Scientist: A tryptophan sits on a strand of our target, a YybH family protein from Noviherbaspirillum, between an isoleucine and an asparagine. What suits such a surface?

The target sequence is MFNKIILSSAFLALSGCASIEMSDAGVRQGMSAFQEAFNRQDSPSLAMVYAEDARLMPSNVPMLAGRAGIQSFWQARFNQGLSHIEKTPIEIQMLGLTAIEMSRYVVTVGERKVQGKDILVWRQGTDGKWRIVADIWNNDHPL

The starting 64-residue minibinder is MSKDLKVPLEPGEEVVMELETEDGTTLYVLEKGILYLVTPDGKVYVLDLNSKEDLLKWKPRKKN

This is the structural model for those sequences.
Amino acid sequence: MFNKIILSSAFLALSGCASIEMSDAGVRQGMSAFQEAFNRQDSPSLAMVYAEDARLMPSNVPMLAGRAGIQSFWQARFNQGLSHIEKTPIEIQMLGLTAIEMSRYVVTVGERKVQGKDILVWRQGTDGKWRIVADIWNNDHPL
Amino acid sequence: MSKDLKVPLEPGEEVVMELETEDGTTLYVLEKGILYLVTPDGKVYVLDLNSKEDLLKWKPRKKN
Repeated sequence: MFNKIILSSAFLALSGCASIEMSDAGVRQGMSAFQEAFNRQDSPSLAMVYAEDARLMPSNVPMLAGRAGIQSFWQARFNQGLSHIEKTPIEIQMLGLTAIEMSRYVVTVGERKVQGKDILVWRQGTDGKWRIVADIWNNDHPL
Repeated sequence: MSKDLKVPLEPGEEVVMELETEDGTTLYVLEKGILYLVTPDGKVYVLDLNSKEDLLKWKPRKKN
């Protein structure tokens, strides 16, 4: 339903078709880096996908701010058995230098799988890299 | 340029982050898994992570 804003910079026009997907390539690279680092339980690399001043809003946990706190949060969860994530994107909405990712996730904690949904806000930095500035999720059914 | 919010909040809602894009869209991230998106023409949409629907969707915010 949002039909505006999306045309702000298709600087690559291929003769086959003009594609908005070229404009979300940086976000998709960030999403891959997130999943790869997560699935290695590599909290330093995972934290680098977040912006320096990013906000993390975990299910039923007070908000965390800043890359160092986010790294410590994920390391603690890996120490508690978090080992794998599969994310299924529902939508990536590009809004210039900001993007909103809506996804479903399934994470593995010990021998259990926990499902939920998240919203990540991405921003392109001056270095051209897309990083997470806000990460919000709810498990479908926390105990 | 005003620092006032572009969307009236419900009682108890708190904005924890405001992001403005170059195209004039404003995103508000609230506590408790709620987001508001305000388009340049002033329409307000809500995304609520607490929804029990199978698919997350932006929904028009109902006016009072």

Colleague: All the structures and binding outcomes here come from computation, not measurement. Each candidate makes substitutions in the best binder so far, the parent sequence, and is compared with it.

Scientist: Claim: tyrosine in place of Met17 makes a better binder. Agree or disagree?

Colleague: Disagree; it is predicted to bind worse. Position 17 lies on the binder's first strand, but neither version docks convincingly, so contacts cannot explain why.

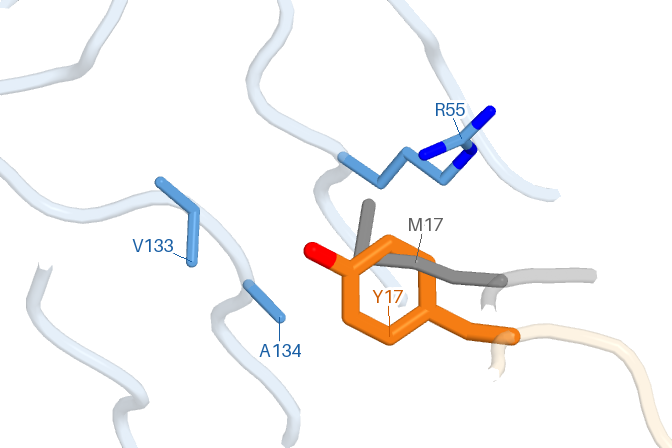
Tyrosine (orange) in place of binder Met17 (gray), with target Arg55, Val133 and Ala134 in blue. Here and below, any dashes link polar atoms that lie close in one sampled model; the text goes by what most predictions agree on, which may be fewer bonds.

Scientist: Do glutamine in place of Met17 and glutamate in place of loop residue Asp23 strengthen or weaken the complex?

Colleague: They weaken it, by prediction. The binder's placement remains uncertain, and neither substitution can be singled out.

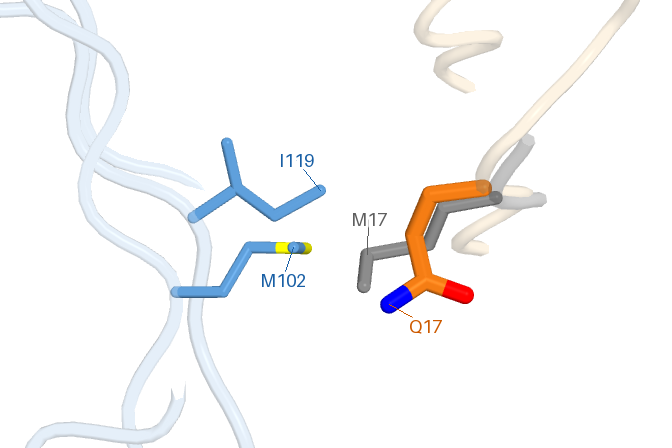
Glutamine in place of Met17, old binder overlaid on the new pose, with target Met102 and Ile119.

Scientist: Are alanine in place of Val29 and serine in place of Leu49 expected to increase affinity?

Colleague: No; a decrease is expected. They remove hydrophobic surface from the second strand and a loop, though there is still no reliable docking to interpret.

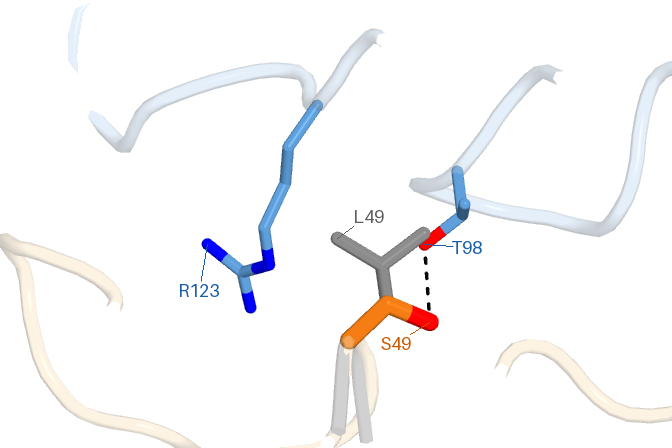
Serine in place of Leu49, old binder overlaid on the new pose, with target Thr98 and Arg123.

Scientist: True or false: lysine in place of Gly33, with proline in place of Lys52, makes a weaker binder.

Colleague: False; predicted binding becomes far stronger, and both carry forward. The binder now has a defined placement. On its third strand, Lys33 hydrogen-bonds to target Asn138 and the backbone of Met57, Pro58 and Trp137, while resting against Met57, Ile136 and Asn138. It plausibly supplies an anchor that glycine cannot. Binder Pro52 makes no lasting contact, but may contribute by shaping its loop.

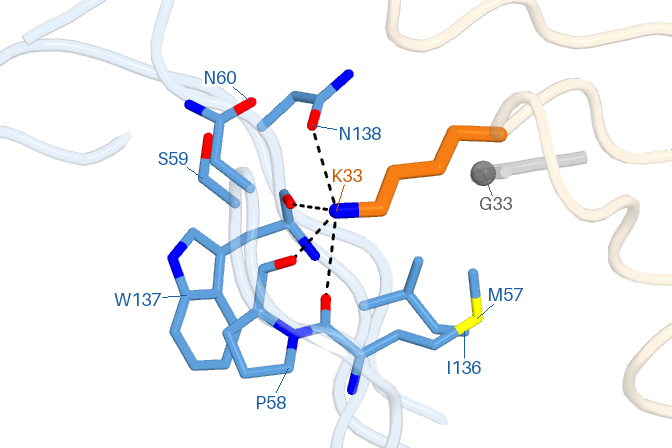
Lysine in place of Gly33, with target Met57, Pro58, Ile136, Trp137 and Asn138.

Scientist: Is the candidate with isoleucine in place of Leu19 worse than the parent sequence?

Colleague: No, it is predicted to be better, and becomes the parent. Either side chain meets target Val121 from the first strand, but binder Met17 now also reaches target Met63 and Ile136. Isoleucine may steady the strand while preserving leucine's bulk.

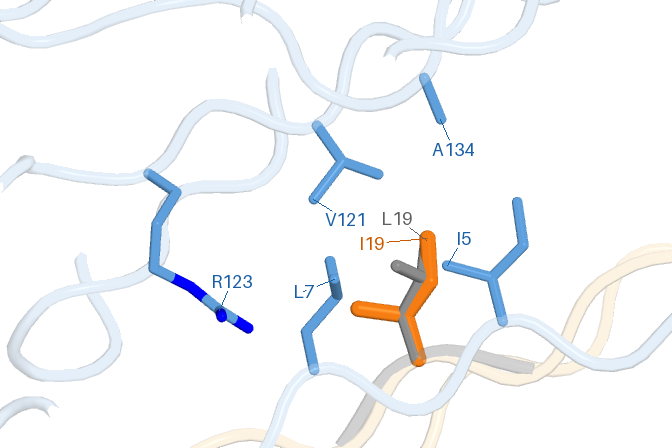
Isoleucine in place of Leu19, old binder overlaid on the new pose, with target Ile5, Leu7 and Val121.

Scientist: Would binding be better or worse with proline in place of Leu5?

Colleague: Neither; it is expected to be similar. Neither residue engages the target steadily from this loop, and leucine stays.

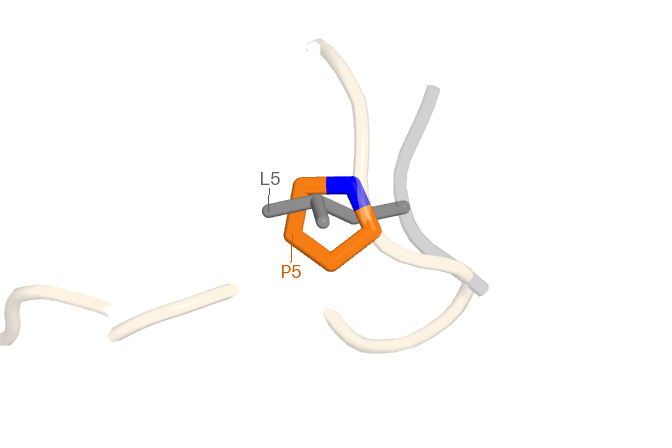
Proline in place of Leu5, with no target residue close enough to draw.

Scientist: Claim: glutamate in place of Pro8 improves on the parent sequence. Agree or disagree?

Colleague: Disagree; modelled binding is worse. This loop position has no persistent contact either way, although binder Met17 loses target Met63. The effect may be indirect, perhaps through lost rigidity.

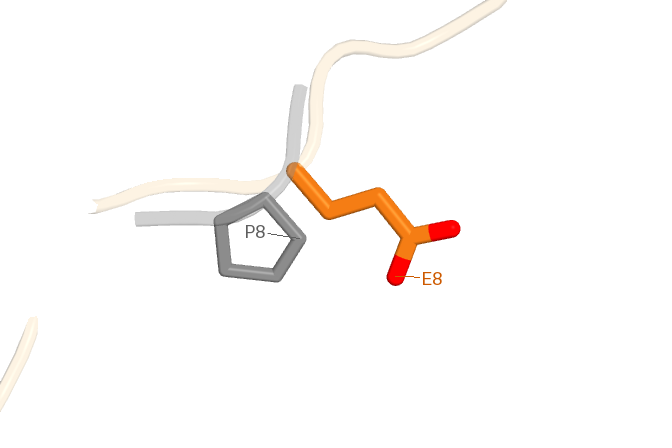
Glutamate in place of Pro8, with no target residue close enough to draw.

Scientist: Do aspartate in place of Leu56 and tryptophan in place of Lys57 strengthen or weaken the complex?

Colleague: They weaken it greatly in the prediction. In this binder loop, Leu56 nestles against target Ile90, Met102 and Lys117, whereas aspartate holds none of them. Lys57 only grazes target Met102; tryptophan lies against Glu91, Gln93 and Met102 and hydrogen-bonds to Glu91. Meanwhile, binder Trp58 loses Met102. The lost hydrophobic packing seems to outweigh the gains.

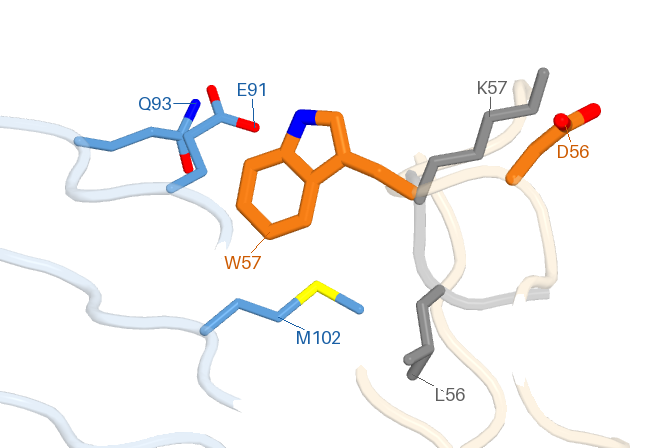
Aspartate and tryptophan in place of Leu56 and Lys57, old binder overlaid on the new pose, with target Glu91, Gln93 and Met102.

Scientist: Are valine in place of Ile19 and histidine in place of Leu37 expected to increase affinity?

Colleague: No; a decrease is expected. Position 19 trades target Val121 for Thr98, and on the third strand, histidine brushes target Gln93 where leucine also brushes Ile100. The whole binder shifts: its Met17 leaves target Met57, Met63 and Ile136 for Val133, while its Val16 and Leu27 gain target Met63 and Ile100, respectively. Either substitution could be responsible.

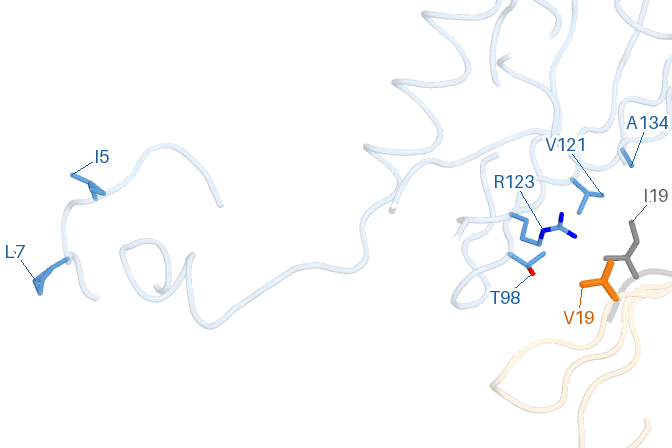
Valine in place of Ile19, with target Ile5, Thr98 and Val121.

Scientist: True or false: methionine in place of Ile19, with phenylalanine in place of Glu31, weakens binding.

Colleague: True; it is predicted to become far weaker. Methionine keeps target Val121 and adds Ala134, while loop position 31 loses a faint contact with target Met57. These small differences don't explain so large a drop.

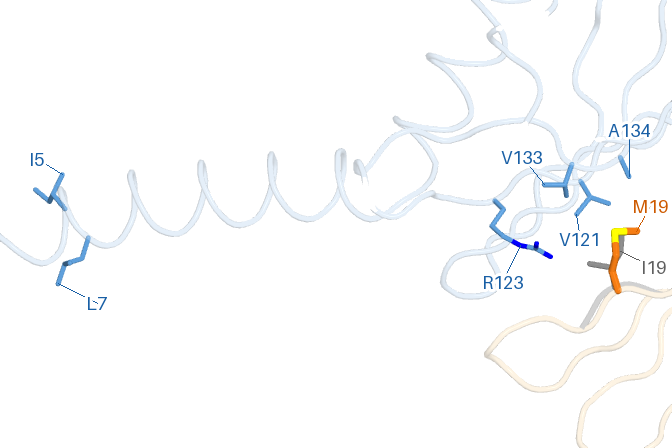
Methionine in place of Ile19, with target Val121 and Ala134.

Scientist: Is the candidate with serine in place of Glu53 and phenylalanine in place of Leu55 worse at binding?

Colleague: No, it is computed to be better, and both join the parent sequence. In the binder's loop, Glu53 forms a salt bridge and a backbone hydrogen bond with target Arg104, but sits near the target's negative Asp140. Serine hydrogen-bonds to that aspartate and fits against target Arg104 and Lys117, so relieved repulsion may help, even as binder Met17 loses target Met63. Neither residue at 55 holds the target, though an indirect contribution remains possible.

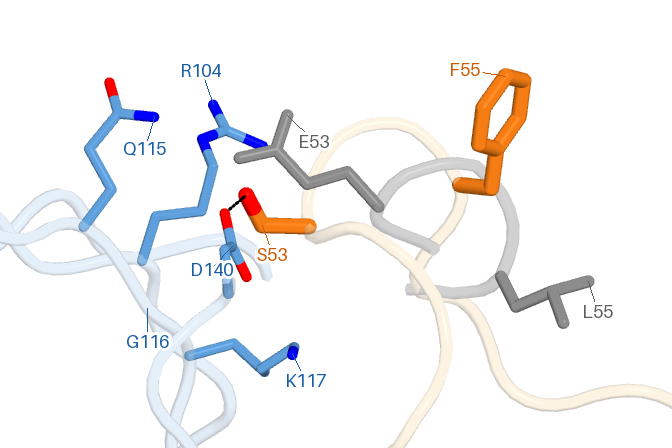
Serine and phenylalanine in place of Glu53 and Leu55, with target Arg104, Lys117 and Asp140.

Scientist: Would binding be better or worse with tyrosine in place of Leu35?

Colleague: Far worse, according to the prediction. Leucine on the third strand sits against target Ile119; with tyrosine, the binder can no longer be placed reliably. The larger, polar-tipped ring probably fits this hydrophobic spot poorly.

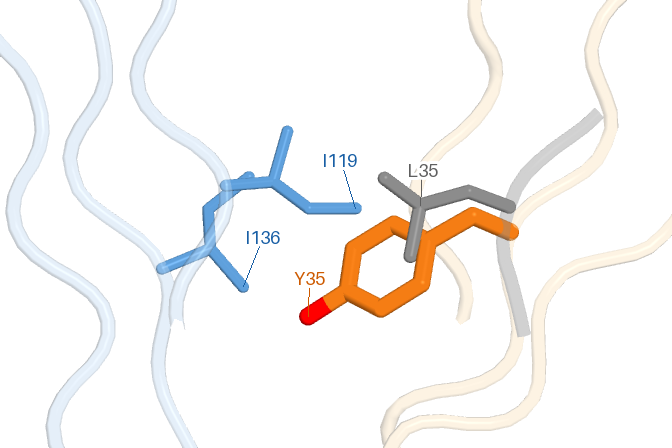
Tyrosine in place of Leu35, with target Ile119 and Ile136.

Scientist: Claim: proline in place of Leu47 makes a better binder. Agree or disagree?

Colleague: Disagree; predicted binding is far worse. Leucine covers target Met102 and Ile119 from the fourth strand, and with proline the docking becomes uncertain. Proline has less reach and no backbone amide hydrogen, so it may disrupt both packing and strand.

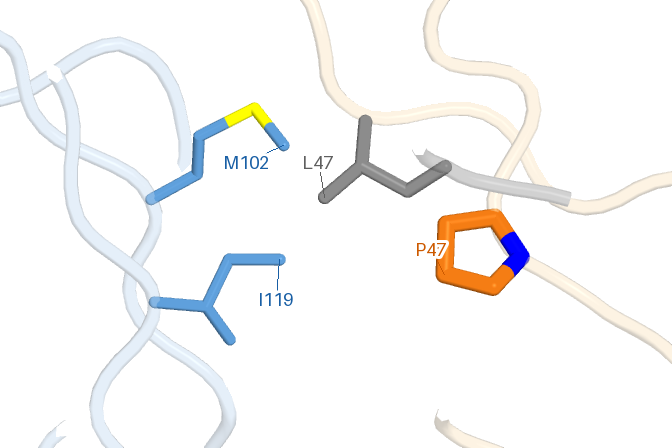
Proline in place of Leu47, with target Met102 and Ile119.

Scientist: Do isoleucine in place of Met1 and serine in place of Glu18 strengthen or weaken the complex?

Colleague: Neither, as modelled, so the parent sequence stands. Position 1 makes no stable contact either way. On the first strand, Glu18 leans on target Phe2 and Lys4, whereas serine just skims Arg55. Binder Lys33 also loses its packing against target Asn138. Those contacts appear dispensable.

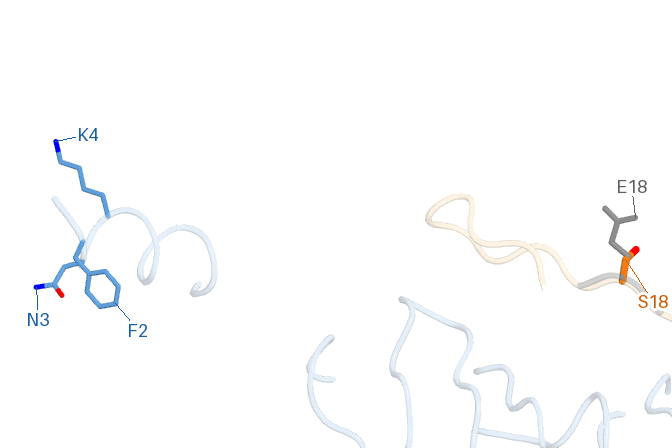
Serine in place of Glu18, with target Phe2, Asn3 and Lys4.

Scientist: Are phenylalanine in place of Leu27 and valine in place of Leu49 expected to increase affinity?

Colleague: No; a large decrease is expected. On the second strand, position 27 goes from grazing target Ile100 and Val121 to resting on Ile100. Val49 keeps leucine's packing with target Lys117, Ile119 and Ile136 and its backbone hydrogen bond to Lys117, but loses the one to Asn138. Binder Leu56 also loses target Ile90. Either substitution might unseat the loop.

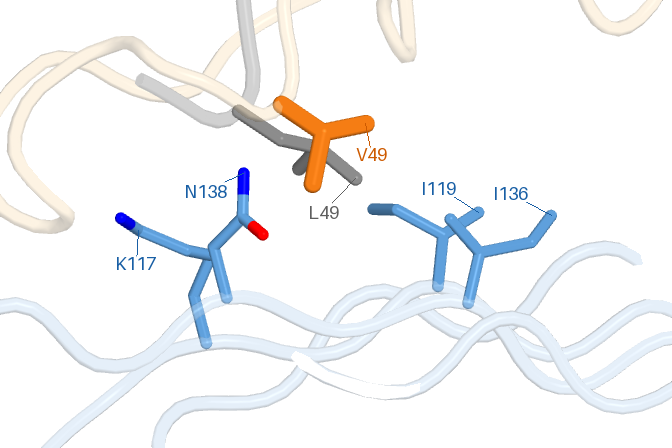
Valine in place of Leu49, with target Lys117, Ile119, Ile136 and Asn138.

Scientist: True or false: phenylalanine in place of Leu49, with asparagine in place of Ser53, weakens binding.

Colleague: True; computed binding is far weaker. The ring keeps leucine's neighbours and adds packing against target Asp118, Trp137 and Asn138, but the backbone hydrogen bonds from binder positions 49 and 51 disappear. Asparagine also gives up serine's contacts with target Arg104, Lys117 and Asp140. Extra bulk may pry the loop out of position.

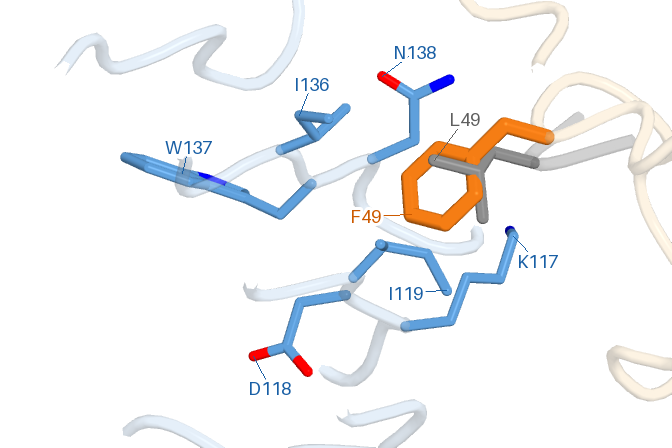
Phenylalanine in place of Leu49, with target Lys117, Asp118, Ile119, Trp137 and Asn138.

Scientist: Which design is best overall?

Colleague: The one carrying Ile19, Lys33, Pro52, Ser53 and Phe55, predicted to bind far better than the start, with a confidently modelled interface: MSKDLKVPLEPGEEVVMEIETEDGTTLYVLEKKILYLVTPDGKVYVLDLNSPSDFLKWKPRKKN

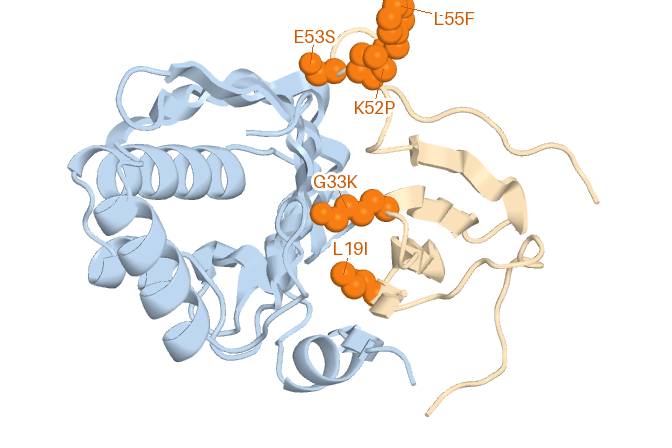
The final complex, target pale blue and binder pale orange, with side chains that differ from the start as orange spheres.

Scientist: So what does this target want from a binder?

Colleague: The predictions favor aliphatic side chains against its strands: binder Ile19 on target Ile5 and Val121, binder Leu35, Leu47 and Leu49 around target Ile119, and binder Leu56 on target Ile90 and Met102.

They also favor well-placed hydrogen bonds. Binder Lys33 reaches the target backbone at Met57, Pro58 and Trp137, and the binder's small, neutral Ser53 meets target Asp140, though each arrives with a partner substitution. Binder positions 49 and 51 make backbone hydrogen bonds with target Lys117, while binder Glu20 pairs with the backbone of target Ile5 and forms a salt bridge with target Lys4.

They disfavor tyrosine at binder position 35, proline at 47 and glutamate at 8. Paired substitutions also caution against aspartate at 56 or replacing Ile19 or Leu49. Overall, the predictions favor a close fit that preserves the hydrogen bonds over bulk that merely touches more of the target.